# Mutating a helical minibinder against a Rhodospirillales hydrolase

The binder covers a patch of loops and short helical stretches on a hydrolase from Rhodospirillales, where aromatic and aliphatic side chains lie among positively charged ones. It has 66 residues and meets this surface with two helices. All structures and changes in binding described here are computed, not measured.

Target sequence: MDATRASLLIIDVQEKLYPACQEPDQTVANCCFLVKCANRLGVPVLVTEQYPKGLGHTAPEILELVGQNGDGPEGGNVISKVAFSAVSADGFIDKIEENTGRDQVVVVGMETHVCVLQTVMELIERGREVYLVADAVTSRSMHDKIFAIERMRDAGAKIVTRESVMFEWLRVAGTPEFKELSALIK

Starting binder: SRLERIDRMLDRMNEQTDQMIAALKREVAANAGDRRRVAALKRRIKRLYSRKWDIFLDKMRVEAQR

Folding the sequences together gives this model.
């Protein structure tokens, strides 16, 4: 995994949806962890929201961090949808293609077996290298999460964890960025 | 139309669900020392958030009939 080839995709981590899911606070915290890594290492962030009129907007702690990178709603990096796959959302393909040379997509969000699954499958079909962050995705049912991850792995998604992503992007200990980011994993 | 009436009813159900969540969150705060009651209140809050997803699905079923 290469930070210069990566984009972070946050799928539907919304204030009126994530509390219904398994391990909701830890999932949001792991998303925030990855946004902090992305911000420090220059990895662009793209966010989707499912029907925000009814399900609310992205968790405010995530939006605040995304906004520090200039990738917030005012930059057009928060895309609303009613399609389950983000790939089918109006403007998504245009936004992800603005990040020229970034063929690695690191995926977090919910639900693992709905919007995450369909998005990952379509990104793979389009030739992207997809990294699914297993401790930063969730569903209302653990059973749905587990079997969706197995299906995505079978399709060629690379299953990783938040800490694995950080170390693969850093590559080298003893740098200023390593010192800053490694402090997050206490 | 009939579809518009159903759509407005789903919006009202969504608002009522939000109000119920807000009320239960206030009860959690008022009962912070009672761990068993707080756990029960939090389980009900979780089910109400799951209802919001179900309301979303119903709204999409209405949209599909237009």
């Amino acid at each position: 995994m290469d930070a210069t080839r990566a984009s972070l995709l946050i799928i539907d981590v919304q204030e009126k949806l994530y509390p219904a899911c398994q391990e909701p606070d830890q999932t949001v915290a792991n998303c925030c962890f990855l946004v902090k890594c992305a911000n420090r290492l220059g990895v662009p962030v793209l966010v989707t929201e499912q029907y925000p009129k009814g399900l609310g907007h992205t968790a405010p702690e995530i939006l605040e961090l995304v906004g520090q990178n200039g990738d917030g709603p005012e930059g057009g990096n928060v895309i609303s949808k009613v399609a389950f796959s983000a790939v089918s959302a109006d403007g998504f393909i245009d936004k992800i293609e603005e990040n020229t040379g970034r063929d690695q997509v690191v995926v977090v969000g919910m639900e693992t077996h709905v919007c995450v699954l369909q998005t990952v499958m379509e990104l793979i079909e389009r030739g992207r290298e997809v990294y699914l962050v297993a401790d930063a995705v969730t569903s209302r049912s653990m059973h749905d999460k587990i079997f969706a991850i197995e299906r995505m792995r079978d399709a060629g998604a690379k299953i990783v964890t938040r800490e694995s992503v950080m170390f693969e992007w850093l590559r080298v200990a003893g740098t200023p960025e390593f010192k800053e980011l490694s402090a997050l994993i206490k | 139309s009939r579809l518009e009436r159903i759509d407005r009813m789903l919006d009202r159900m969504n608002e009522q669900t939000d109000q119920m969540i807000a009320a239960l969150k206030r009860e959690v705060a008022a009962n912070a020392g009672d761990r068993r009651r707080v756990a029960a209140l939090k389980r009900r809050i979780k089910r109400l958030y799951s209802r919001k997803w179900d309301i979303f699905l119903d709204k999409m079923r209405v949209e599909a009939q237009r």

Helix 2 makes most of the starting interface. Binder Y49 rests against target K16, P19 and A20, W53 against target Q50, L55, F84, V114 and R140, and F56 against target Q50, Y51 and F84. From helix 1, D18 forms a salt bridge with target K16. Each round mutates the template, the best design so far, and is compared with it.

## Round 1: K46->R and F56->Y

The predicted binding call for K46->R with F56->Y is a loss. In the template, K46 touches target A20 and hydrogen-bonds to the C21 backbone, while F56 lies against target Q50, Y51 and F84. The variant cannot be placed reliably on the target, so neither the larger cation nor the added hydroxyl can be singled out.

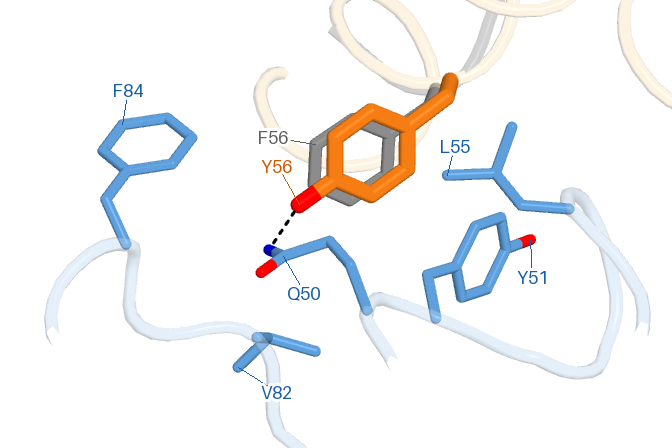
Binder F56->Y, with the old side chain in gray, the new one in orange and target Q50, Y51, L55, V82 and F84 in blue. Only one of the repeated predictions is pictured each time, with dashes for its possible hydrogen bonds; the text counts only contacts that most of the models share.

## Round 2: S50->I

Modelling S50->I suggests poorer binding. The serine, on helix 2, hydrogen-bonds to target R140. Isoleucine may be too bulky and nonpolar to sit beside that charge, although the variant's position is too uncertain to show this.

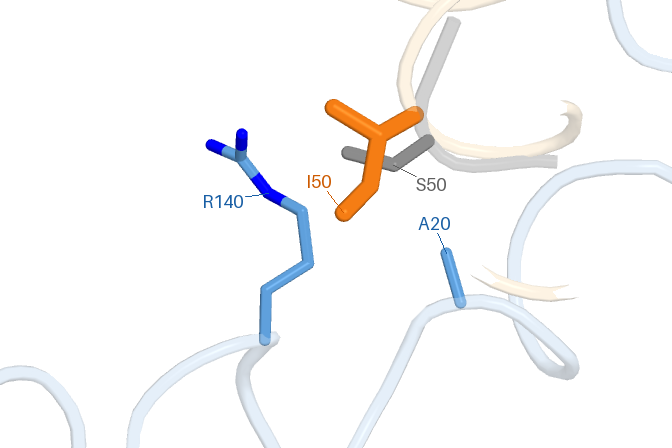
Binder S50->I with target A20 and R140.

## Round 3: K52->N

The predicted grip of the K52->N variant tightens, and it becomes the template. The helix 2 lysine hydrogen-bonds to the backbone of target G54, but also presses against target K16, another positive charge. Asparagine instead hydrogen-bonds to the backbone of K16. Relief of repulsion, together with the new bond, plausibly explains the gain.

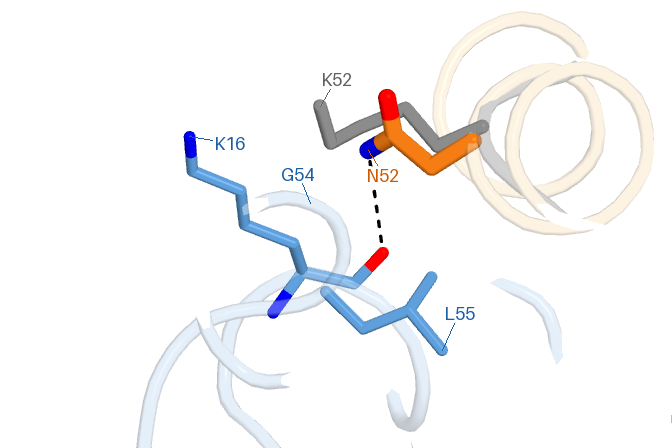
Binder K52->N with target K16, G54 and L55.

## Round 4: S50->F and F56->L

After S50->F and F56->L, the binder is expected to bind far more loosely. The mutations remove the hydroxyl that bonds to target R140 and the ring that covers target Q50, Y51, L55 and F84. Either could be costly, and no dependable bound arrangement emerges.

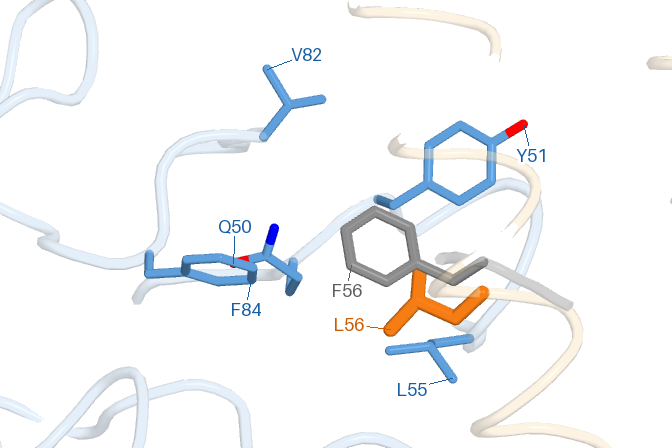
Binder F56->L with target Q50, Y51, L55, V82 and F84.

## Round 5: L3->P and N14->F

The computed call for L3->P with N14->F is a gain, and both helix 1 mutations are carried forward. N14 has no lasting target contact, whereas F14 lies against target Y51 and G54. Binder D18 also settles against target K16. Position 3 stays out of the interface, so burial of the new ring is the likelier cause, though this round does not isolate it.

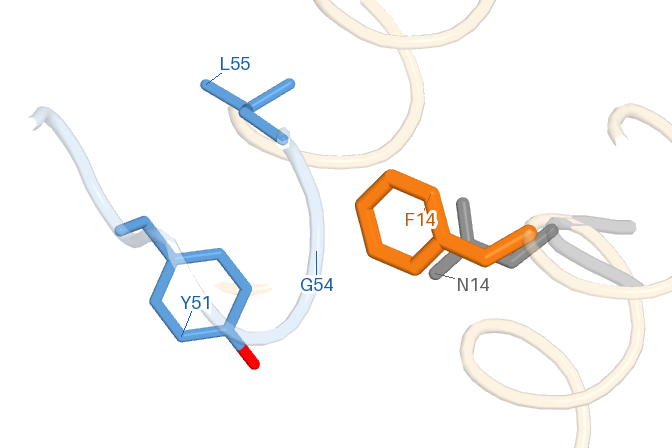
Binder N14->F with target Y51, G54 and L55.

## Round 6: Y49->F

Modelling Y49->F suggests essentially unchanged binding, and the template keeps tyrosine. Both rings cover target K16, P19 and A20, implying that the hydroxyl adds little. Elsewhere, binder F14 reaches target L55, and D18 loses its close packing with target K16.

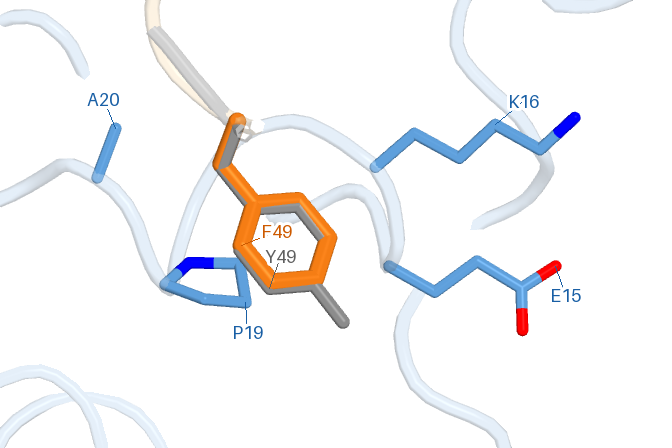
Binder Y49->F with target E15, K16, P19 and A20.

## Round 7: Y49->V and N52->M

With Y49->V and N52->M, the predicted grip loosens sharply. Valine still touches target K16, P19 and A20 and adds L17, but offers less surface than a ring. Methionine leans on target K16 without asparagine's hydrogen bond, and binder K46 loses its bond to the target C21 backbone. The smaller side chain and the lost bonds may all contribute.

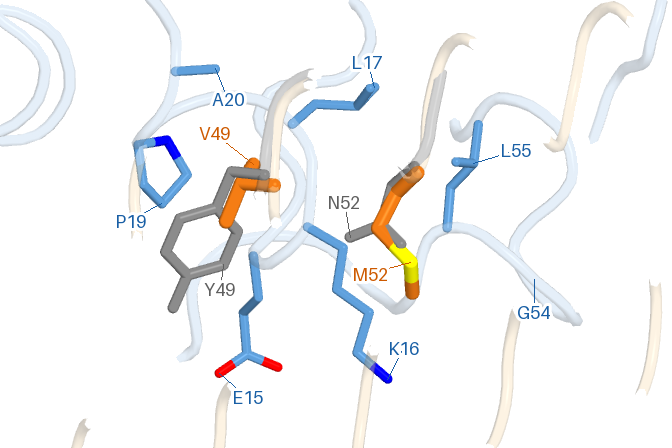
Binder Y49->V and N52->M with target residues including K16, L17, P19 and A20.

## Round 8: S50->E

After S50->E, the binder is predicted to bind much as before, so serine stays. Despite its opposite charge, glutamate only grazes target R140, along with A20, and the serine's hydrogen bond is gone. Binder K46 shifts its bond from the backbone of target C21 to that of A20. The bond to R140 thus seems dispensable, and its loss alone is unlikely to explain round 2.

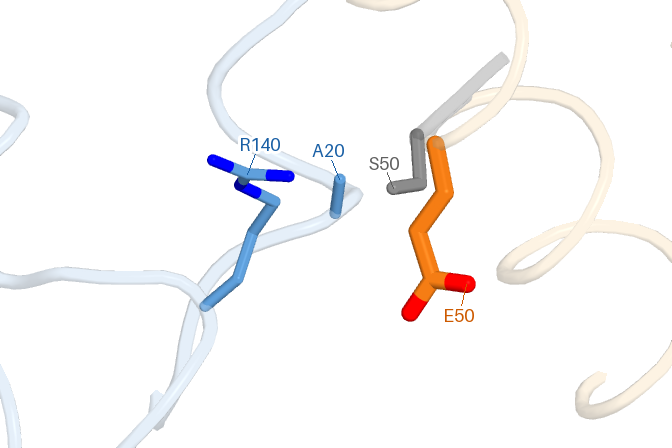
Binder S50->E with target A20 and R140.

## Round 9: D18->E

The predicted call for D18->E is no appreciable change, and aspartate is retained. D18 sits against target K16 and pairs with its charge, while the longer glutamate hardly meets it. This salt bridge may contribute little, or a nearby negative charge may suffice.

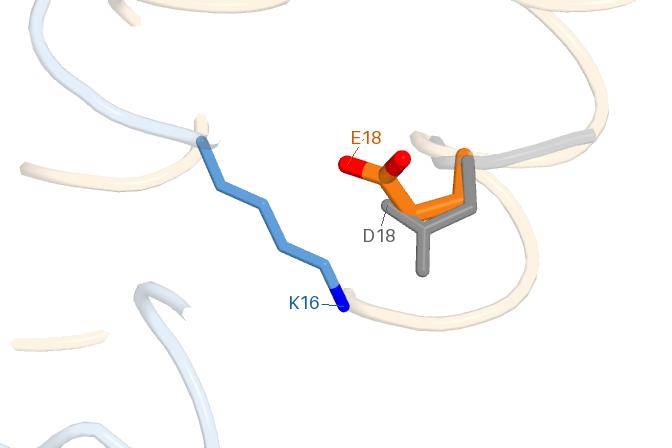
Binder D18->E with target K16.

## Round 10: I6->E and L10->F

Modelling I6->E with L10->F suggests better binding, and both enter the template. Neither helix 1 position holds a target contact before or after. Binder D11 gains a salt bridge with target K53, while M60 loses contact with target Y51. A small shift in how the helices sit is possible, but direct contacts do not explain the gain.

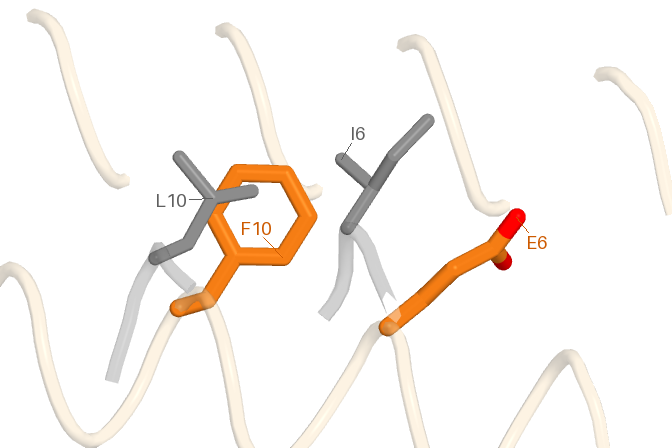
Binder I6->E and L10->F, with no target residue near enough to draw.

## Round 11: D11->N and F14->E

The modelled grip of the variant carrying D11->N and F14->E loosens. Neutral N11 gives up the salt bridge and only brushes target K53. E14 skims target Y51, K53 and G54, where phenylalanine lies firmly against Y51, G54 and L55. A charge pair and a hydrophobic contact disappear together, so their shares of the loss are unknown.

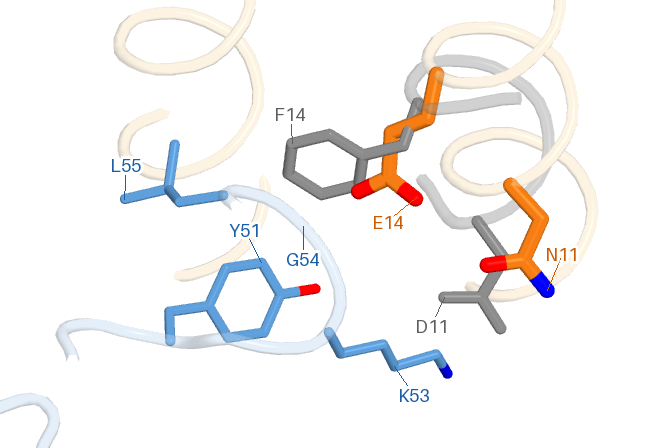
Binder D11->N and F14->E with target Y51, K53, G54 and L55.

## Round 12: D18->Y and F56->T

After D18->Y and F56->T, the binder is expected to bind more loosely. Y18 stays against target K16 and trades the salt bridge for a hydrogen bond to the target G54 backbone. T56 reaches only target Y51, whereas F56 also covers Q50, L55 and V82. Binder K59 gains a hydrogen bond to target Y51 and M60 a contact with target Q50, apparently too little to compensate.

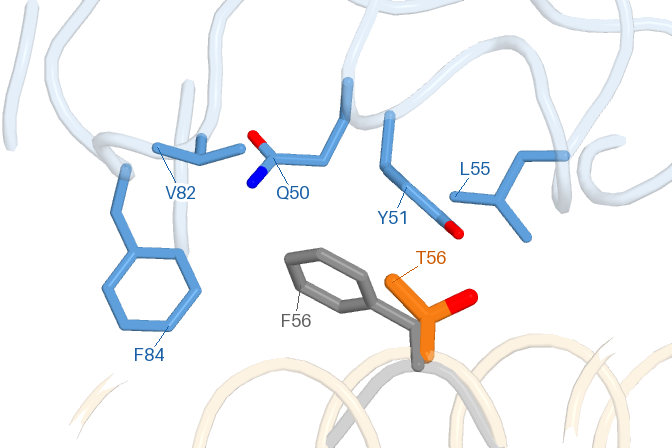
Binder F56->T with target Q50, Y51, L55, V82 and F84.

## Round 13: K42->E

The computed binding call for K42->E is no real change, and the template stands. Neither side chain engages the target from this helix 2 position, which probably explains why reversing the charge is tolerated.

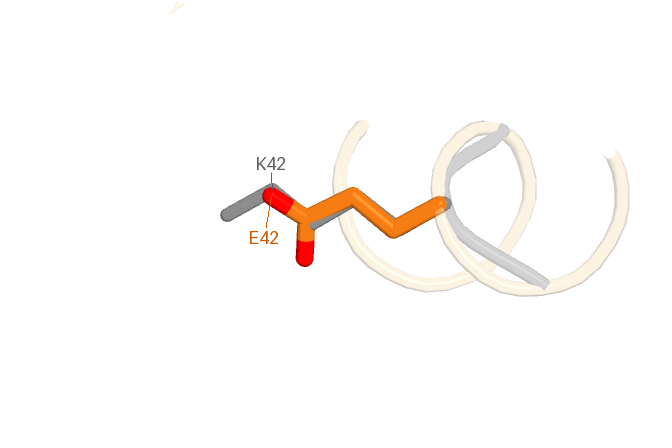
Binder K42->E, with no target residue near enough to draw.

## Round 14: F14->I

Modelling F14->I suggests much poorer binding. Isoleucine keeps the contact with target G54 but loses Y51 and L55. This single mutation isolates position 14, and indicates that hydrophobicity alone is insufficient there. The reach and flat face of the ring appear to matter.

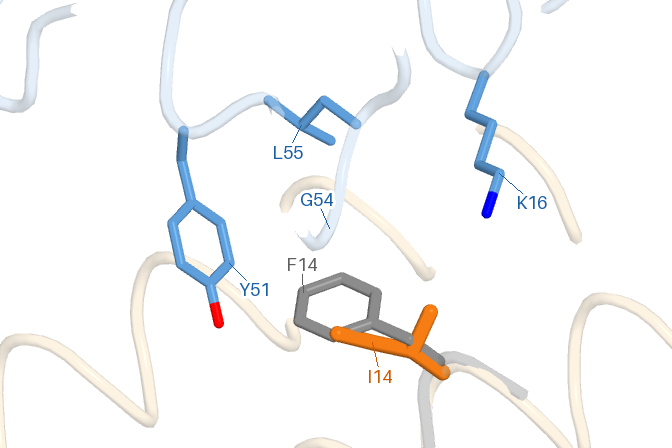
Binder F14->I with target K16, Y51, G54 and L55.

## Round 15: D58->E

After D58->E, predicted binding stays about the same, and the mutation is not kept. It preserves the charge at a helix 2 position where neither residue makes a persistent target contact.

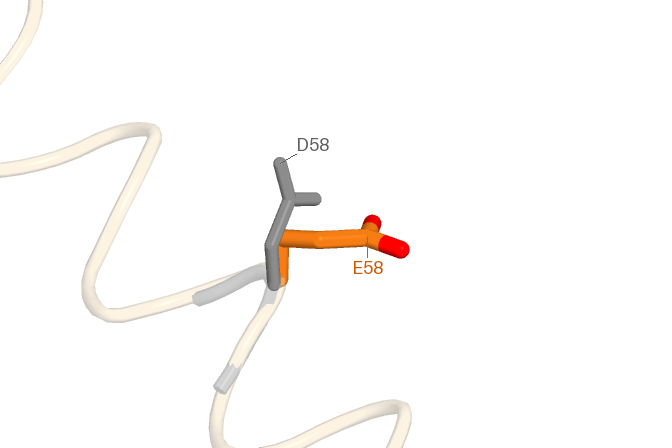
Binder D58->E, with no target residue near enough to draw.

## Round 16: K46->Y and Y49->N

The predicted call for K46->Y with Y49->N is a large loss. Y46 still touches target A20 but bonds to its backbone in place of that of C21. N49 retains target P19 and A20 and loses K16. Elsewhere, binder N52 closes on target K16, and target R140 gains a backbone hydrogen bond from binder S50 and a salt bridge with binder D54. As in round 7, removing the ring at position 49 is a plausible cause, but a second mutation accompanies it.

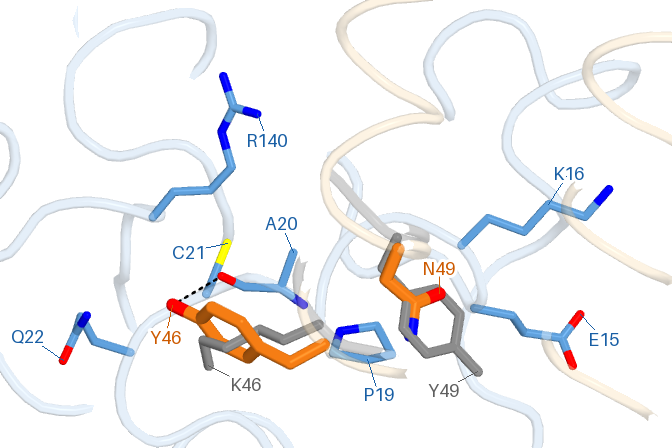
Binder K46->Y and Y49->N with target residues including K16, P19, A20, C21 and R140.

## The resulting design

The best design is the round 10 template, carrying L3->P, I6->E, L10->F, N14->F and K52->N. It is predicted to bind far better than the starting binder, and its interface is modelled with confidence.

Final binder: SRPEREDRMFDRMFEQTDQMIAALKREVAANAGDRRRVAALKRRIKRLYSRNWDIFLDKMRVEAQR

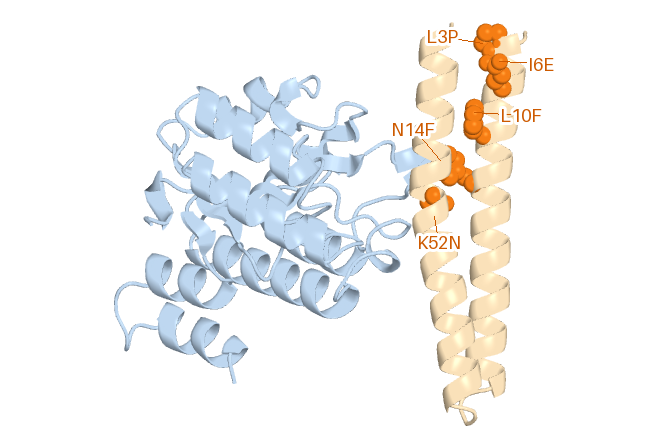
The final complex, with the target in pale blue, the binder in pale orange and side chains that differ from the start as orange spheres.

## What this target wants from a binder

The predictions favor an interface built on aromatic rings. The clearest case is binder F14, over target Y51, G54 and L55. Position 49 accepts tyrosine or phenylalanine against target K16, P19 and A20, and F56 covers target Q50, Y51, L55 and V82, although the need for these two rings is inferred only from paired mutations. Binder W53 contacts target L17, Q50, L55 and F84, with K59 on target Y51 and M60 on target V82, but these three positions are untested.

Around the rings, the predictions favor neutral, hydrogen-bonding asparagine over lysine at binder position 52, and a polar residue at 50. The best design also pairs binder D11 and D18 with target K53 and K16, and bonds K46 to the target C21 backbone, though none of these interactions is shown to be essential. The choices to avoid are a positive charge crowding target K16, a bulky hydrophobic residue at binder position 50, and smaller or nonaromatic replacements at 14, 49 and 56.